Client: The target is DNA polymerase III subunit epsilon: MSEIAIAFGDIETTGLKQEDGHRIIEIAFSMWRYNCATGDKRKVGKTWVQRINPLRAIDPGAEAVHGISLASLRGQPVWEDVAPKVHKLLAMTTVFVAHNGEGFDAPFIALELIRVGYKIPNFKVFDTMLEGRAATAYGKVPNLKELCWATGVDYDTDAAHAADYDVEVMENAYWNGIQMGMFPTPGDFVSKL

The starting nanobody is: QVQLVESGGGLVRTGGSLRLSCAASGSSSSFSSTKWYRQAPGLQREWIATIISPVLIQYASSVEGRFTGSRENEETVYLYLNNLEPEDTAVYYCEVFVNSEKKLYWGQGTQVTVSS

Co-folded model of the target and the binder:
Amino acid sequence: MSEIAIAFGDIETTGLKQEDGHRIIEIAFSMWRYNCATGDKRKVGKTWVQRINPLRAIDPGAEAVHGISLASLRGQPVWEDVAPKVHKLLAMTTVFVAHNGEGFDAPFIALELIRVGYKIPNFKVFDTMLEGRAATAYGKVPNLKELCWATGVDYDTDAAHAADYDVEVMENAYWNGIQMGMFPTPGDFVSKL
Amino acid sequence: QVQLVESGGGLVRTGGSLRLSCAASGSSSSFSSTKWYRQAPGLQREWIATIISPVLIQYASSVEGRFTGSRENEETVYLYLNNLEPEDTAVYYCEVFVNSEKKLYWGQGTQVTVSS
């Protein structure tokens, strides 16, 4: 019987594929502890949000989604300055939770950590999009708004695509999803692995 | 239309090895992640591995250390099955998420039979 660490994460980037030279421009983590024996959970600290100077242009399509201009990132730390903390947070993490995290956040972060010389910590990925198919008709994968609606979480479209906002609505949807039986508990998820 | 083709199954003795593959045919879309499942007769389907990227792969405890996933490219994924035991006998399926379409696809499965 053990307490496990859960990280809720979200990133914004210059574009979709890290392999094409794209970089992280904003990252957020919300850290939690979960007691597998009792089901008790607690948040550890505040949601951490960090903007990052990518040292490159932002694709117009990406900027259209997140609204973060390259100019607004002047004076922010570069990835090499931020990566040690990201690695530390993930190294203590048992379960990393992200919406489309298998398709985007996890592989992007992993490749960026490798690029600056880190080994990938041994965390497990829970993807609220792939696990949230019950939130929509016919089992299609939900977007974050649909997941929030199905789990009783208010979603403010004006606040969307800020990494801290998206992380916090996703974490609320995750915990509500567990309470509703949509998602396995963290303990059940880990025991399958 | 994307079609997934699992291959590499067959009959093998205890302790033997096989390489399963999951490949898209007729697809111009790249895989985002691939999950491997297996289903033995009379049992529920069991998750066994998730291949998120070449560097981020997750395994069920029942196969960790014996099975190894790899991603060949954006359209092909392998699962290496080593030190096979009769309990590994099952139909093995891949499930693929194609991010550009936001759709999940299943293959038709490949039979693995491990004789004692």
């Amino acid at each position: 019987m053990s307490e496990i660490a859960i990280a809720f994460g979200d990133i914004e980037t210059t574009g979709l594929k890290q392999e094409d030279g794209h970089r992280i421009i904003e990252i957020a983590f919300s850290m939690w502890r979960y007691n597998c024996a009792t089901g008790d959970k607690r948040k550890v600290g505040k949601t951490w949000v960090q903007r990052i100077n990518p040292l490159r242009a932002i694709d117009p399509g990406a900027e259209a989604v997140h609204g973060i201009s390259l100019a607004s990132l002047r004076g922010q730390p570069v990835w090499e300055d931020v990566a040690p903390k990201v690695h530390k947070l993930l190294a203590m993490t048992t379960v990393f939770v992200a919406h489309n995290g298998e398709g985007f956040d996890a592989p992007f972060i992993a490749l960026e950590l490798i690029r600056v010389g880190y080994k990938i910590p041994n965390f497990k990925v829970f993807d609220t999009m792939l696990e949230g198919r019950a939130a929509t008709a016919y089992g299609k994968v939900p977007n974050l708004k649909e997941l929030c609606w199905a789990t009783g979480v208010d979603y403010d479209t004006d606040a969307a695509h800020a990494a801290d906002y998206d992380v916090e609505v996703m974490e609320n949807a995750y915990w509500n999803g567990i309470q509703m039986g949509m998602f396995p508990t963290p303990g059940d998820f880990v025991s399958k692995l | 239309q994307v079609q997934l083709v699992e291959s590499g199954g067959g009959l093998v003795r205890t302790g033997g090895s096989l390489r399963l593959s999951c490949a898209a045919s007729g697809s111009s879309s790249s895989f985002s992640s691939t999950k491997w499942y297996r289903q033995a007769p009379g049992l529920q389907r069991e998750w066994i591995a998730t291949i998120i990227s070449p560097v981020l792969i997750q395994y069920a405890s029942s196969v960790e250390g014996r099975f190894t996933g790899s991603r060949e490219n954006e359209e092909t994924v392998y699962l290496y099955l080593n030190n096979l035991e009769p309990e590994d006998t099952a139909v093995y399926y891949c499930e693929v998420f194609v991010n550009s379409e936001k759709k999940l696809y299943w293959g038709q499965g490949t039979q693995v039979t491990v004789s004692s």

Consultant: All the structures and binding effects discussed here are computer predictions, not laboratory measurements.

Client: Numbering sequentially along each chain, the first trial swaps the binder's phenylalanine 31 to tyrosine, in CDR1. What happens?

Consultant: Computed binding stays about level. Neither ring makes a steady target contact, although the binder's Lys102 now rests against target Val141. The starting design remains the incumbent, the best so far.

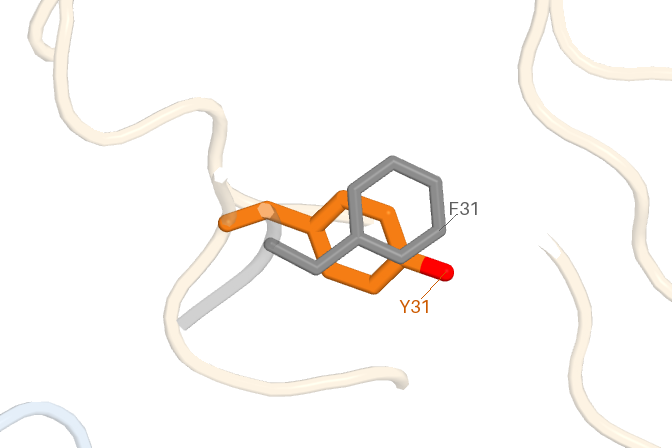
Phenylalanine 31 to tyrosine, with the old side chain gray and the new one orange; target residues, blue in other close-ups, are too distant to draw. Dashes in these pictures mark polar contacts in a single prediction; the description keeps to bonds found in a majority of the models.

Client: What about serine 53 to isoleucine in CDR2, with lysine 102 to methionine in CDR3?

Consultant: That is a large predicted gain, and both swaps enter the incumbent. Ser53 only grazes target Pro107, whereas Ile53 packs against Pro107 and Leu111. The binder's Met102 settles on target Val141, which the lysine merely brushes. Both swaps plausibly bury more nonpolar surface, but their contributions cannot be separated.

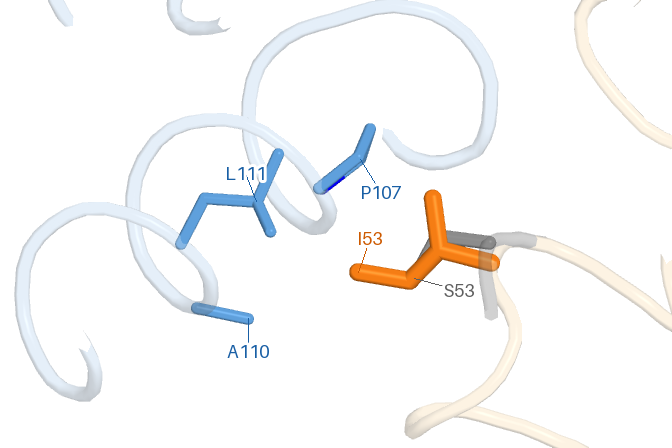
Serine 53 to isoleucine, beside target Pro107, Ala110 and Leu111.

Client: And glutamine 58 to leucine, in CDR2?

Consultant: Computed binding goes down sharply. Leucine lies more closely against target Lys124 and Val125 than glutamine does, but elsewhere the binder's Glu74 loses its salt bridge to target Lys17. Leucine's side chain also cannot form hydrogen bonds, which may matter beside this target strand. Gln58 stays.

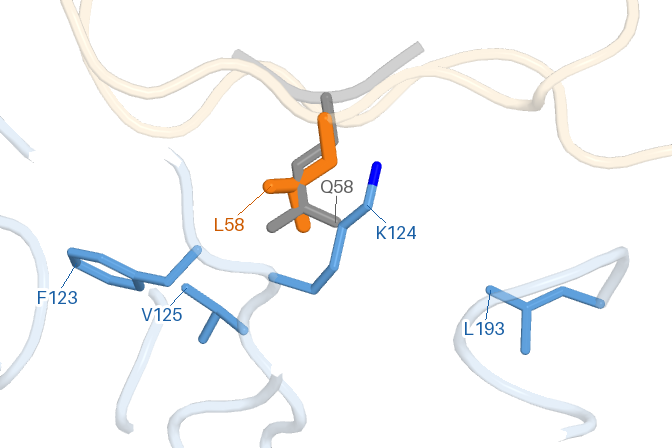
Glutamine 58 to leucine, near target Phe123, Lys124, Val125 and Leu193.

Client: Next come isoleucine 52 to aspartate and isoleucine 53 to tryptophan, both in CDR2.

Consultant: The predicted effect is strongly negative, with no reliable placement of the binder. In the incumbent, Ile52 touches target Glu102, Pro107 and Val125, while Ile53 covers Pro107 and Leu111. Aspartate would bring a negative charge near that glutamate, and tryptophan may be too bulky. Either could be responsible.

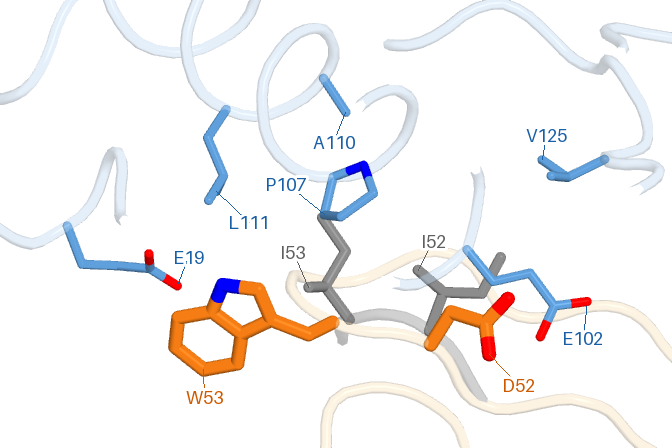
Isoleucine 52 to aspartate and isoleucine 53 to tryptophan, overlaid on the earlier pose near target Glu102, Pro107, Leu111 and Val125.

Client: How does isoleucine 52 to glutamate fare, paired with leucine 104 to methionine in CDR3?

Consultant: This is expected to be a much weaker binder, and its position on the target is uncertain. The incumbent's Leu104 leans on target Arg133, a contact methionine might disturb. Burying an acid near target Glu102 is again a suspect, though neither trial isolates it.

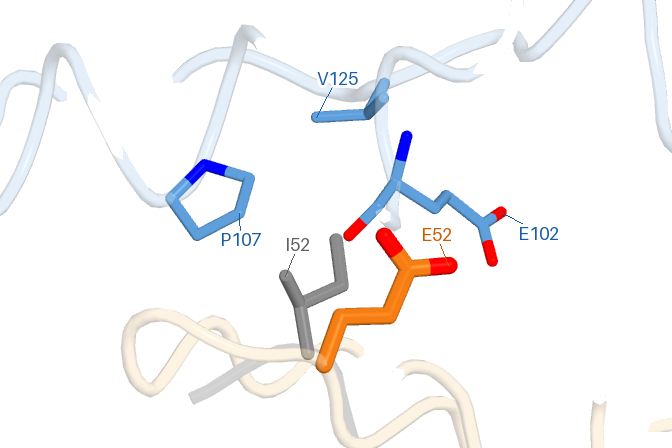
Isoleucine 52 to glutamate, overlaid on the earlier pose beside target Glu102, Pro107 and Val125.

Client: What of glutamine 58 to valine, with glutamate 95 to leucine in CDR3?

Consultant: A large predicted loss follows. Val58 meets target Phe123 and Lys124, but the binder's Leu56 loses its hold on Phe123. Glu95 lightly touches target Arg133, while Leu95 has no consistent partner. Disturbed packing and a lost charge attraction are both plausible causes.

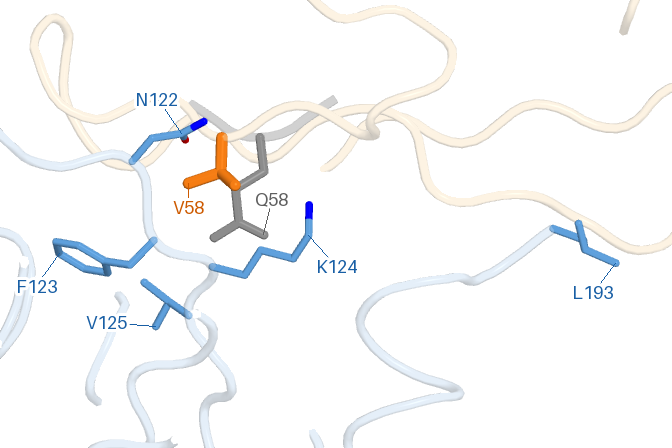
Glutamine 58 to valine, alongside target Phe123, Lys124 and Val125.

Client: Then serine 33 to isoleucine in CDR1, and phenylalanine 97 to tyrosine in CDR3?

Consultant: Computed binding drops steeply, and no dependable pose emerges. Ser33 hydrogen-bonds to target Glu102, which isoleucine's side chain cannot do. Phe97 sits against target Met129, Leu130 and Val141, a greasy patch that may not welcome a hydroxyl. The trial cannot tell these explanations apart.

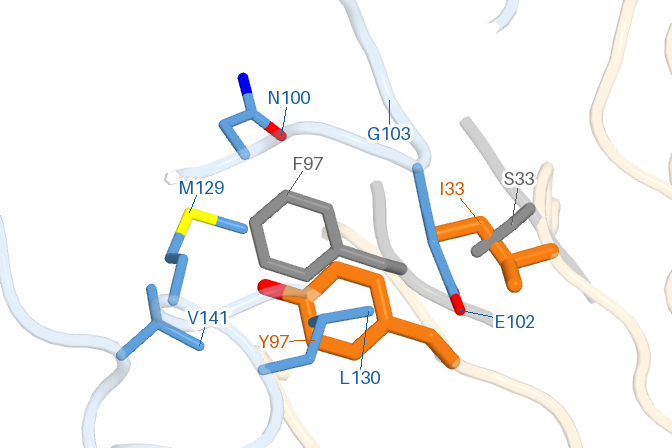
Phenylalanine 97 to tyrosine and serine 33 to isoleucine, with target Glu102, Met129, Leu130 and Val141.

Client: And serine 33 to asparagine, with leucine 104 to phenylalanine?

Consultant: The predicted effect is roughly neutral, so the incumbent stands. Asn33 preserves the hydrogen bond to target Glu102. The binder's Phe104 keeps leucine's contact with target Arg133 and also reaches Leu130 and Val141. The pair seems tolerated, but the extra contacts bring no net benefit.

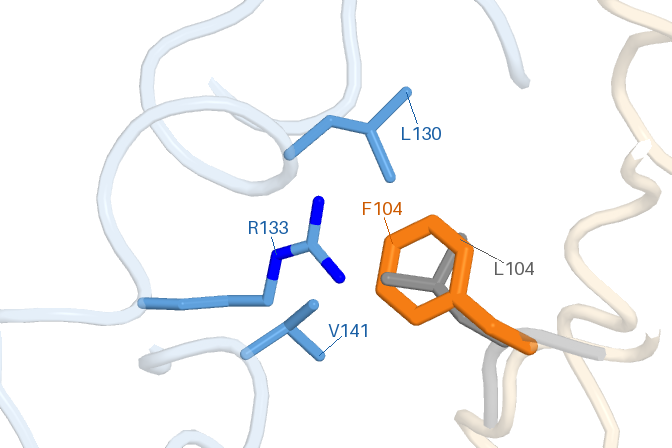
Leucine 104 to phenylalanine, next to target Leu130, Arg133 and Val141.

Client: What happens with serine 30 to glycine and serine 32 to aspartate, both in CDR1?

Consultant: Computed binding hardly moves, and neither swap is kept. Position 30 has no steady contact either way. Ser32 skims target Glu102 and Gly103, whereas Asp32 forms a salt bridge with target Lys17. The binder's Glu74 loses its own bridge to that lysine, so one pairing may simply replace another.

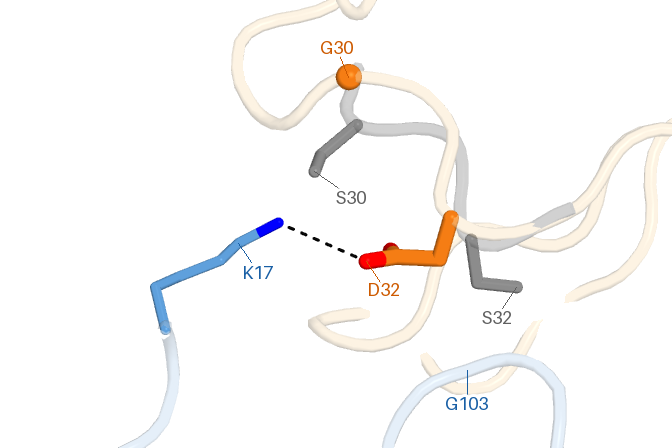
Serine 32 to aspartate and serine 30 to glycine, near target Lys17 and Gly103.

Client: Now leucine 56 to tryptophan and glutamine 58 to lysine, in CDR2?

Consultant: The predicted loss is large, and the binder cannot be placed with confidence. Leu56 fits against target Ala106 and Phe123, where tryptophan may lack room. Lys58 would also put a positive charge beside target Lys124. Crowding, repulsion or both could be at work.

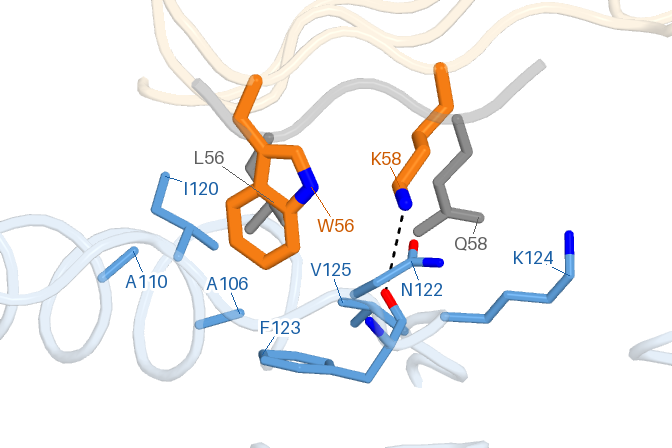
Leucine 56 to tryptophan and glutamine 58 to lysine, with target Ala106, Phe123, Lys124 and Val125.

Client: What about serine 30 to glycine together with proline 54 to serine, in CDR2?

Consultant: Computed binding goes up, and both swaps join the incumbent. Neither position touches the target steadily before or after, so the contacts do not explain it. Both swaps allow more backbone freedom, which might help the loops settle.

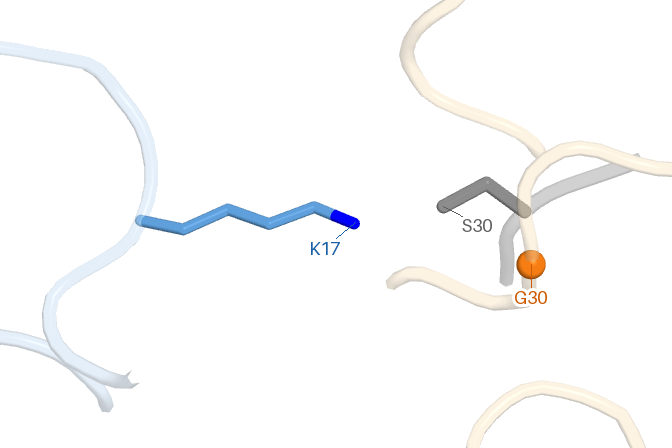
Serine 30 to glycine, with target Lys17.

Client: Next, serine 29 to glutamate in CDR1, with isoleucine 52 to tyrosine?

Consultant: The variant is expected to be a far weaker binder, and it has no trustworthy pose. Ser29 only brushes target Lys17, while Ile52 nestles among target Glu102, Pro107 and Val125. Tyrosine may not fit there. Acids and an aromatic ring at 52 all accompany losses, suggesting a need for compact hydrophobic shape, though each comes with a second swap.

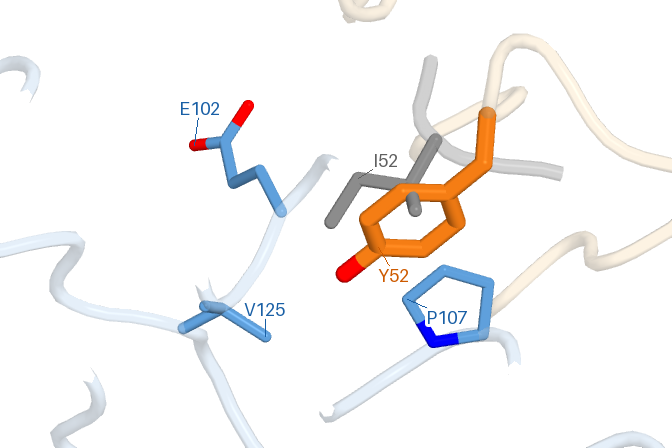
Isoleucine 52 to tyrosine, among target Glu102, Pro107 and Val125.

Client: And serine 32 to tyrosine, with asparagine 99 to tryptophan in CDR3?

Consultant: The predicted effect is negative. Tyr32 does more than the lightly touching serine, hydrogen-bonding to target Glu19 and lying against Gly103 and Pro107. Trp99 reaches target Leu16 but gives up asparagine's hydrogen bond to target Asn100. That lost bond, or the added bulk, may outweigh the new contacts.

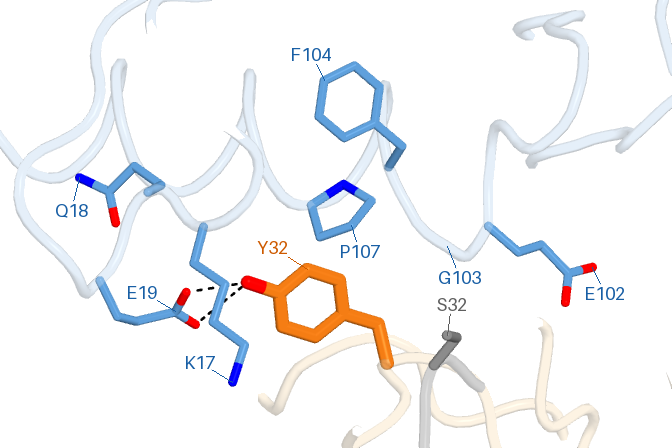
Serine 32 to tyrosine, near target Glu19, Glu102, Gly103 and Pro107.

Client: What does leucine 56 to valine do alone?

Consultant: Computed binding goes down a long way. Leucine presses against target Ala106 and Phe123, while the shorter valine makes only glancing contact with Ala110, Ile120 and Val125. Being hydrophobic is apparently not enough here, and the side chain also needs sufficient reach. Leu56 stays.

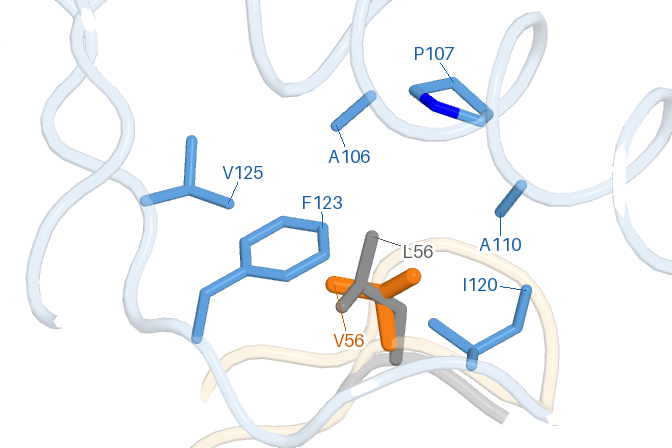
Leucine 56 to valine, amid target Ala106, Ala110, Ile120, Phe123 and Val125.

Client: And phenylalanine 31 to tyrosine, on the current incumbent?

Consultant: It gives a predicted gain and is kept. Phe31 has no steady partner, but Tyr31 packs against target Lys17, Glu19, Gly103, Pro107 and Leu111, hydrogen-bonding to Glu19 and the backbone of Gln18. A ring with a polar tip suits that mixed surface. The same swap is neutral in the first trial, so the swaps adopted since probably help it reach this site.

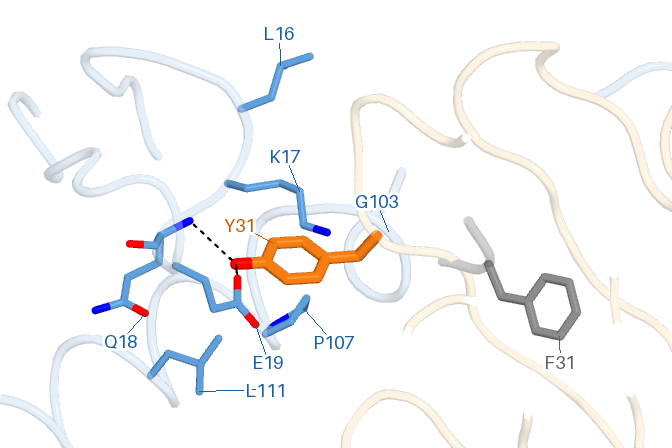
Phenylalanine 31 to tyrosine, with the old binder overlaid on the new pose, near target Lys17, Gln18, Glu19, Gly103, Pro107 and Leu111.

Client: Which design comes out best overall?

Consultant: The one from that trial: QVQLVESGGGLVRTGGSLRLSCAASGSSSGYSSTKWYRQAPGLQREWIATIIISVLIQYASSVEGRFTGSRENEETVYLYLNNLEPEDTAVYYCEVFVNSEMKLYWGQGTQVTVSS

It carries Gly30, Tyr31, Ile53, Ser54 and Met102. It is expected to be a much stronger binder than the starting nanobody, and its interface is confidently modelled.

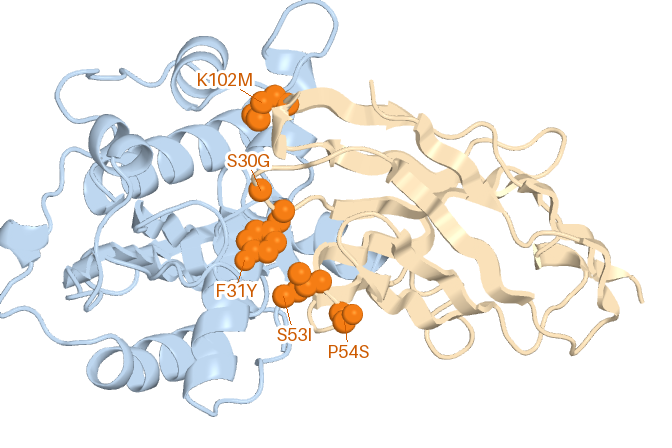
The whole final complex, target pale blue and binder pale orange, with side chains that differ from the start as orange spheres.

Client: So what does this target want from a binder?

Consultant: The predictions favor well-sized hydrophobic side chains on two patches. In CDR2, Ile52, Ile53, Val55 and Leu56 cover the target helix around Pro107 and the neighboring Phe123 and Val125. In CDR3, Phe97 and Met102 cover target Met129 and Val141, with Leu104 against target Arg133.

Around those patches, they favor polar partners. The binder's Ser33 and Lys35 engage target Glu102, and its Gln58 hydrogen-bonds to the backbone of target Val125. Its Glu74 and Glu95 pair with target Lys17 and Arg133 respectively. Given suitable surrounding loops, Tyr31 adds both packing and hydrogen bonds.

They disfavor shortening Leu56 to valine or replacing Gln58 with leucine. Less certainly, because those swaps come in pairs, they disfavor acids at 52, large rings at 52, 53 or 56, and removing polar groups at 33 or 95. More contacts alone do not reliably raise computed binding, and a swap that is neutral in one design can help in another.